The target is a transcriptional regulatory protein from Actinomycetes. Its site combines a largely nonpolar helical patch with an arginine-rich surface of helices, strands and loops.

Target sequence: MIRVLVVDDQRAVADGHRVLVDRVPGFVTVAVTHNGEDALVRVASGGVDLILLDFGLPGIHGLEVCRQLQQTEAPVDVIAITADRNLVTLRQSVRLGIVGYLLKPFSFAALRQTLERYAAFRVAVAGDRPVDQQEIDAALDRLRERSHTEMPKGMSRETLDDVRHAVAVAPDGLTAAQAAAATDVSRVTARRYLEFLTHSGGCLREPIRGHAGRPEIRYRVRPI

The starting design is a 63-residue minibinder with four helices: MELTEEELKELLEALIKVAAERFGNKEFMESFLYDEEYEDPEEAIDDIMDVIENPEDYKEYFN

A model of the two together, with the target as the first chain:
Amino acid sequence: MIRVLVVDDQRAVADGHRVLVDRVPGFVTVAVTHNGEDALVRVASGGVDLILLDFGLPGIHGLEVCRQLQQTEAPVDVIAITADRNLVTLRQSVRLGIVGYLLKPFSFAALRQTLERYAAFRVAVAGDRPVDQQEIDAALDRLRERSHTEMPKGMSRETLDDVRHAVAVAPDGLTAAQAAAATDVSRVTARRYLEFLTHSGGCLREPIRGHAGRPEIRYRVRPI
Amino acid sequence: MELTEEELKELLEALIKVAAERFGNKEFMESFLYDEEYEDPEEAIDDIMDVIENPEDYKEYFN
């Protein structure tokens, strides 16, 4: 069992992440903290293998948490959670030795796959035993999967452009279901692209009064 | 390994509990479990996580 510390200043989000992590085989949340200072104290107490760290913390930023962990040589790994698509932030994160990078918005599938890659990486590099070239290449490939595109893993530029176009030609905007129909992808896939566009500033989310029992989100082009 | 449909439904129920305890309106939160528009439980999981992460967009439902 990989022992996880979840760090997020929004308590409901931290609890949601804890619930998600606890349902990935091989992982267990052993603590939840809501700021960087408490996270560092908790790591110093021991019994943490991995930190799922939101970078947008108030007070000390997640990059500073990583820096202090490196300085103390704490025996923990960090997976960063961030909405920031800035290459400077990405470069700094890699220099500080993070082992994973989970870009908001993310699905449960994306979280599970990220954790599964980390578990495989941890096995591949366990102990001081000699490794062969194939093992080295596999470990590096797992790390490299996160590093070199502006796009989140699992997105294609063609689909993004199709979704962007569908939103641009819809005078009243469209829901994820309508975007999915227009671009021939699943509703879940369309929602991921729409949320990416929203985070990037290309779309506005508009919650609309839903039908009985459930709200809907409408996405439309940001007015100039 | 992929989670079974039953494991995914258990996860969804746990997230519904988190949302209901934090934001209220248990009936609204439970609607994510029964909505037939979801083709699989992972869609509902991702949508309830949207409520948890963006409560301002859903505040009219939190009575």

All structures and outcomes here are predictions from models, and none has been checked by experiment. Each design is compared with the reference, meaning the best design so far, which at first is the starting one.

What does L15Y do in the binder's first helix? The design scores far below the reference. Leu15 lies against the target's Gly16, Val19 and Leu20, whereas with tyrosine the binder cannot be placed reliably. Glycine lets a neighboring helix come very close, so there is probably no room for a large ring with a polar tip. Leu15 stays.

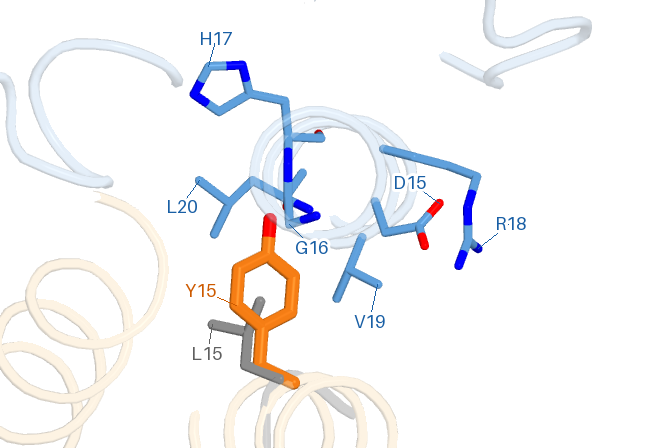
L15Y laid onto the earlier pose, with the old side chain gray, the new one orange, and target residues including Gly16, Val19 and Leu20 blue. Only one of the repeated predictions is pictured each time, with dashes for its possible hydrogen bonds; the text counts only contacts that most of the models share.

How does E60D fare in the fourth helix? It ranks about level with the reference. Glu60 forms a salt bridge with target Arg209, which the shorter aspartate does not maintain, while binder Met1 gains contact with target Pro25. This bridge seems to contribute little, and the substitution is not kept.

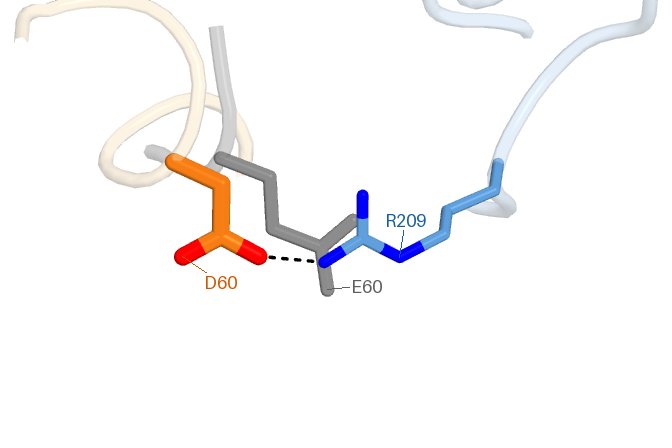
E60D beside target Arg209.

What follows from I52V+E53S in the third helix? The design is predicted to bind far worse. Val52 still meets target Ala12 and Val13, as isoleucine does, but Ser53 only grazes target Gln10 and Val13, where glutamate rests against Val13. New contacts elsewhere, with target Arg187 and Ile217, do not compensate. Two smaller side chains may cover the nonpolar patch less well, though their effects cannot be separated. Neither is retained.

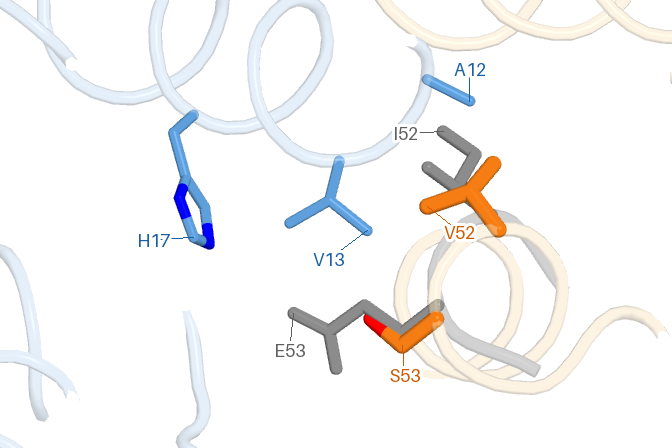
I52V+E53S with target Ala12, Val13 and His17.

Does the charge reversal R22E in the first helix matter? It is expected to enhance affinity, and this design becomes the reference. Both side chains lie against target Ala12, so the local contact does not explain the gain. Elsewhere, binder Glu43 forms a salt bridge with target Arg187. A more negative binder may simply suit this arginine-rich site.

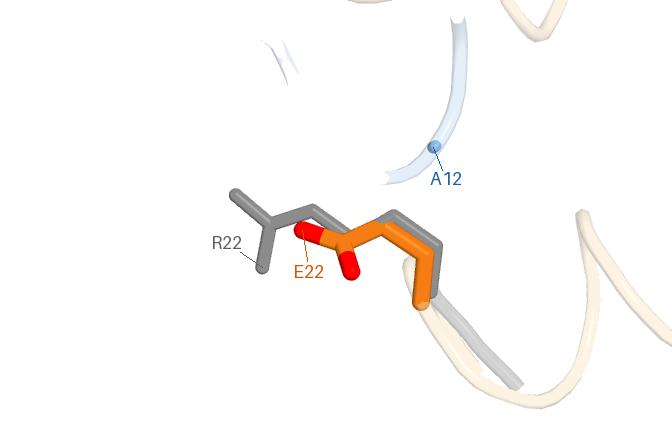
R22E next to target Ala12.

What happens with V18I+E37L, in the first helix and a loop? The design ranks far lower. Ile18 keeps valine's contacts with target Ala12 and Asp15 and adds Val19, and Leu37 reaches target Arg214 where glutamate has no stable partner. However, binder Leu15 loses target Leu20, and binder Asp35 loses its salt bridge to Arg214. Either new side chain could be displacing a useful neighbor, and both are dropped.

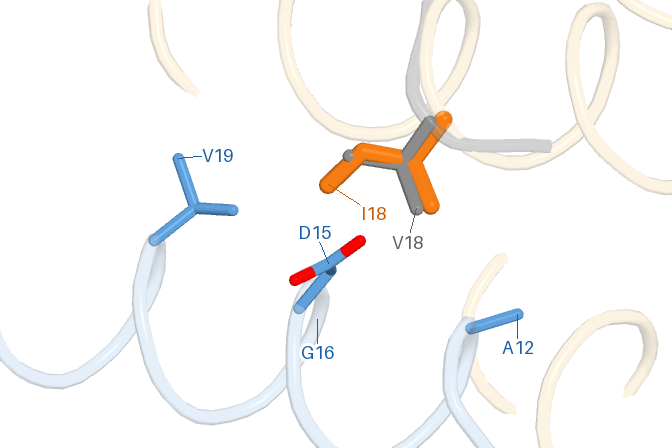
V18I with target Ala12, Asp15, Gly16 and Val19.

How does D40L+M49N, in a loop and the third helix, compare? It scores far below the reference. Asp40 only brushes target Val188, while Met49 sits on target Gly16 and Leu20; after the substitutions, no dependable binding arrangement emerges. A short, polar asparagine plausibly suits that nonpolar spot poorly, although Leu40 may share the blame. The reference stands.

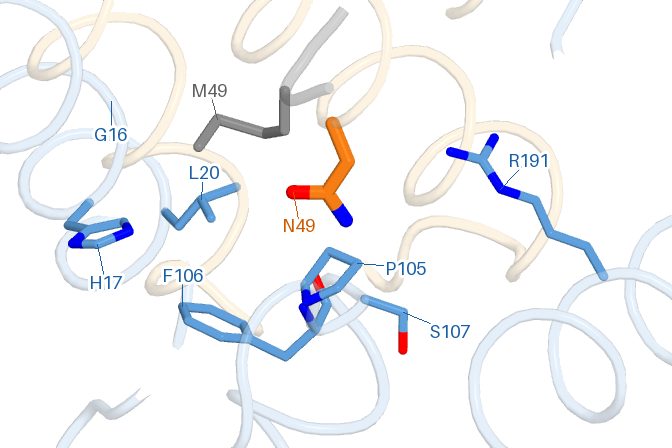
M49N laid onto the earlier pose, near target Gly16, His17 and Leu20.

What is the effect of shortening a loop side chain with E37D? Predicted affinity is essentially unchanged. Glu37 has no lasting contact, and Asp37 just skims target Arg214, to which binder Tyr38 gains a hydrogen bond. Either acid appears acceptable at this peripheral position, and Glu37 remains.

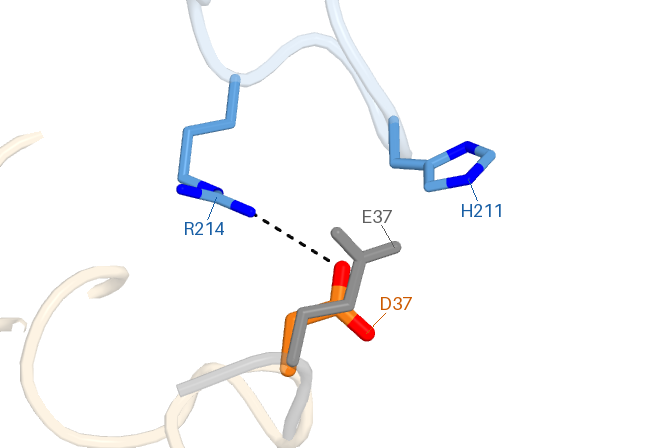
E37D with target His211 and Arg214.

Where does L11I+Y61E, in the first and fourth helices, rank? It ranks higher, and both substitutions join Glu22 in the reference. Ile11 keeps leucine's contacts with target Arg23 and Phe108 but gives up Val19 and Leu20. Glu61 trades tyrosine's contact with target Pro215 for a salt bridge to Arg209.

The surroundings adjust too. Binder Glu42 and Ile45 settle against target Phe108, and Glu42 hydrogen-bonds to the backbone of target Ala109, while binder Leu8, Leu15 and Asp35 lose some packing. The new charge pair or the rearrangement around Phe108 could be responsible, so neither substitution earns sole credit.

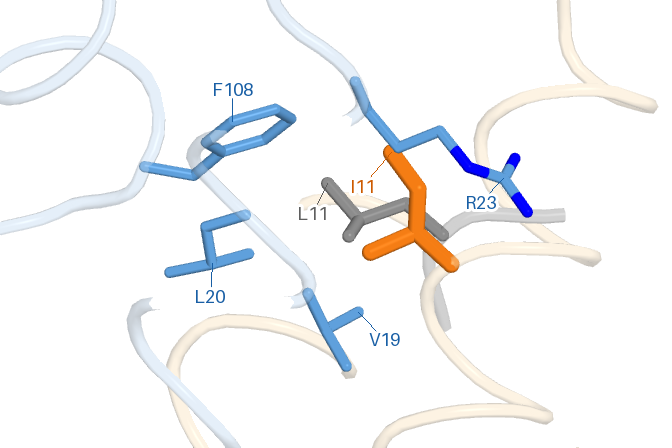
L11I among target Val19, Leu20, Arg23 and Phe108.

What does P55L do at the start of the fourth helix? It is expected to reduce affinity sharply. Pro55 hardly reaches target Gln10, and Leu55 has no consistent partner. Binder Phe23 loses target Ala12, and binder Leu8 replaces Glu42 against target Phe108. So faint a direct contact cannot readily explain the drop; proline's rigid backbone may help set the binder's shape. Pro55 is kept.

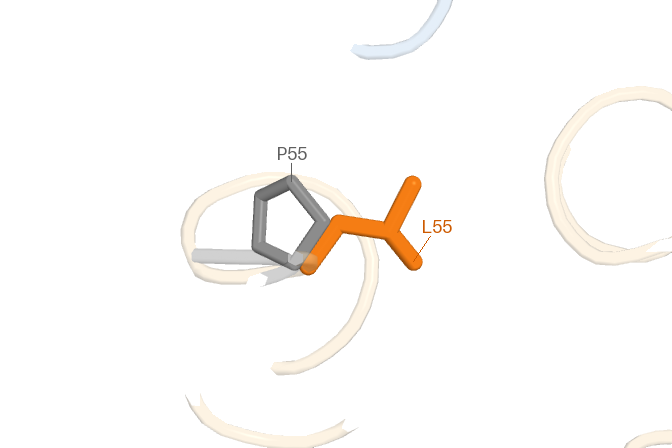
P55L, with the old binder laid onto the new pose.

How does the binder respond to I11V+Y58L, in the first and fourth helices? It is predicted to bind worse. Val11 still contacts target Arg23 and Phe108, and position 58 exchanges glancing contacts with target Arg205 and Ile217 for one with Arg191. The whole binder shifts, gaining salt bridges from its Glu2 to target Lys153 and its Asp57 to Arg191. The smaller side chains may seat it less well despite those bridges. Neither is adopted.

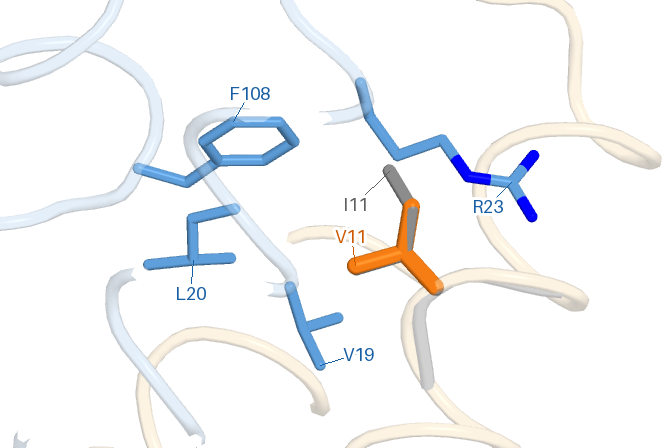
I11V with target Val19, Leu20, Arg23 and Phe108, the old binder laid onto the new pose.

What about N54H+E61Y, which alters the loop before the fourth helix and restores Tyr61? The design scores below the reference. His54 lies against target Arg205, which asparagine only brushes. Tyr61 contacts target Arg214 and Pro215 and hydrogen-bonds to the Arg214 backbone, but the salt bridge to Arg209 is gone. Together with L11I+Y61E, this suggests a preference for glutamate at 61, though neither design isolates it. Asn54 and Glu61 stay.

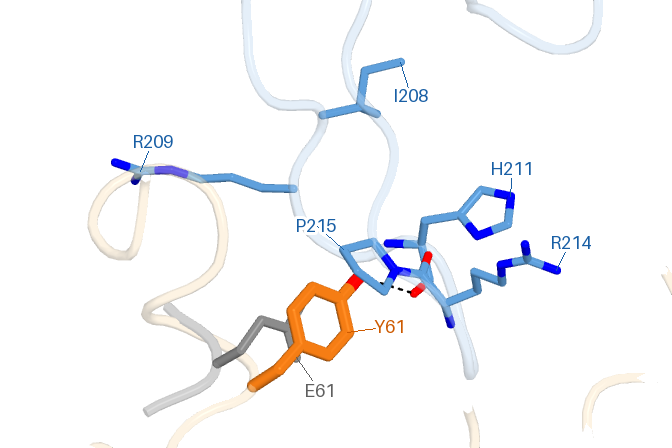
E61Y near target Arg209, Arg214 and Pro215.

Does N54Q in that same loop change the ranking? The design scores about the same as the reference. The longer glutamine turns a marginal contact with target Arg205 into a hydrogen bond. Such bonds compete with water at a protein's surface, which may be why this one brings no clear benefit. Asn54 is retained.

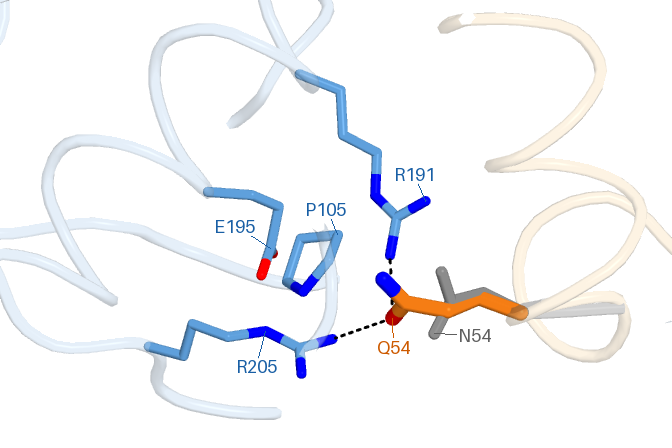
N54Q near target Arg191, Glu195 and Arg205, the old binder laid onto the new pose.

What comes of E7L+M49I, in the first and third helices? The design is predicted to bind much worse. In the reference, Glu7 merely grazes target Arg23 and Met49 covers target Gly16 and Leu20; the variant's placement is too uncertain to assign contacts. Isoleucine is nonpolar but branches near the backbone, so this spot may need methionine's reach and flexibility. Leu7 could also contribute, and both substitutions are discarded.

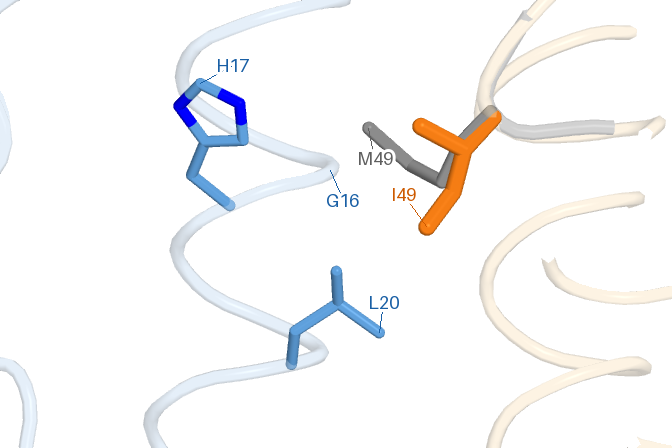
M49I laid onto the earlier pose, with target Gly16, His17 and Leu20.

How does L3F+E53I, in the N-terminal loop and third helix, perform? It scores above the reference and replaces it. Phe3 keeps leucine's contact with target Phe108 and extends to Arg23 and Arg112. Ile53 stays on target Val13, giving up glutamate's hydrogen bond to His17 and reaching Lys104. Binder Glu42 loses its bond to target Ala109, and binder Ile45 leaves Phe108. An aromatic ring suits phenylalanine and arginine neighbors, and isoleucine suits valine and the hydrocarbon stem of lysine, so either substitution might supply the gain.

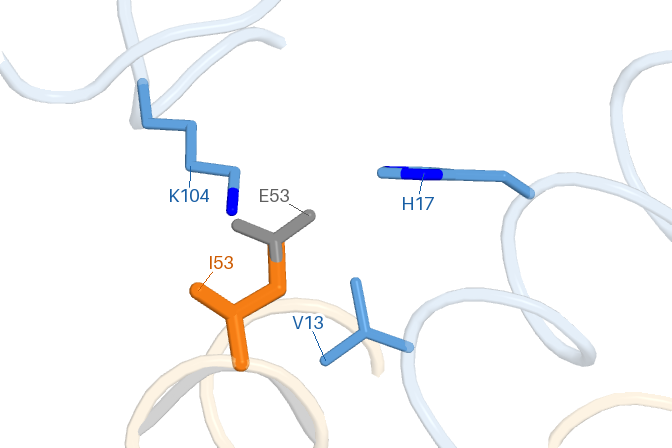
E53I with target Val13, His17 and Lys104, the old binder laid onto the new pose.

What results from F28L+Y58T, in the second and fourth helices? The design ranks far lower. Phe28 lightly touches target Gly213 and Arg214, and leucine holds neither. Tyr58 rests on target Pro215 in this reference, but threonine scarcely reaches it. Binder Phe23 also loses target Ala12, although binder Asp50 gains a salt bridge to target Arg205. The rings may support the binder's fold as well as its fit to this loop, and both are kept.

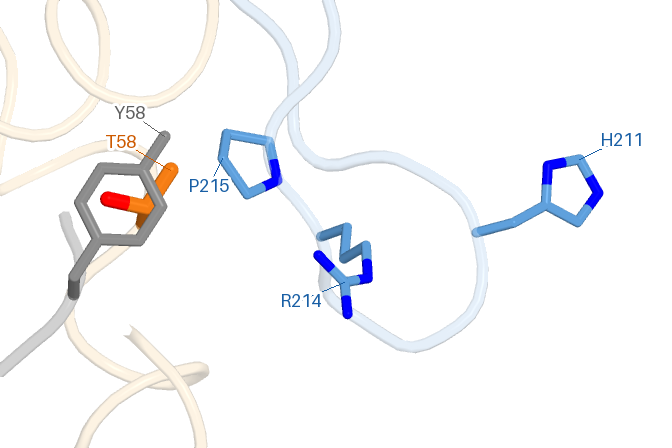
Y58T with target His211, Arg214 and Pro215.

How does F23G+E39D, in the first helix and a loop, turn out? It is expected to reduce affinity. Gly23 loses phenylalanine's contact with target Ala12, and Asp39 loses glutamate's contact with target Arg187. Binder Glu22 also ends up near the like charge of target Asp15. Lost packing, repulsion and glycine's tendency to loosen helices could each play a part. Neither substitution is carried forward.

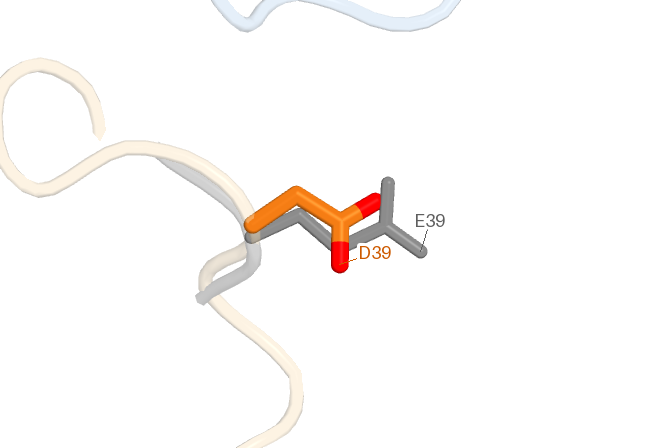
E39D, with the old binder laid onto the new pose.

The best design overall carries L3F+L11I+R22E+E53I+Y61E. It ranks far higher than the starting design, and its interface is predicted with confidence.

Its sequence: MEFTEEELKEILEALIKVAAEEFGNKEFMESFLYDEEYEDPEEAIDDIMDVIINPEDYKEEFN

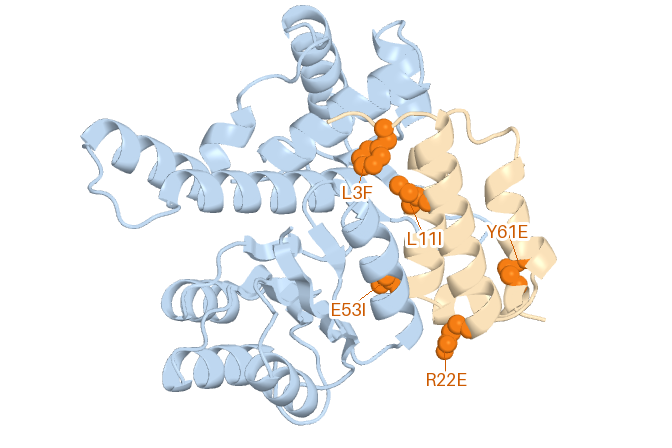
The whole final complex, with the target pale blue, the binder pale orange, and side chains that differ from the start as orange spheres.

The predictions favor a binder that covers this target's helical patch with closely fitted nonpolar side chains. Binder Leu15 and Met49 lie over target Gly16 and its neighbors Val19 and Leu20. Binder Val18, Phe23, Ile52 and Ile53 cover the area around target Ala12 and Val13, and binder Phe3 and Ile11 meet target Arg23 and Phe108. Binder Pro55 appears to matter for shape, and aromatic rings at 28 and 58 seem worth preserving. Many of these preferences come from paired substitutions and remain tentative for any single position.

Around that patch, the predictions favor acidic side chains. Binder Glu10, Asp35, Glu42, Glu43 and Asp46 pair with target Arg23, Arg214, Arg112, Arg187 and Arg191, respectively. Glutamate is preferred to arginine at binder position 22 and perhaps to tyrosine at 61, although neither forms a salt bridge in the final model. The predictions argue against a bulky ring at 15, short or branched replacements at 49, and shrinking the side chains that cover the patch. They also give little reason to add a peripheral contact for its own sake, especially if it disturbs existing packing.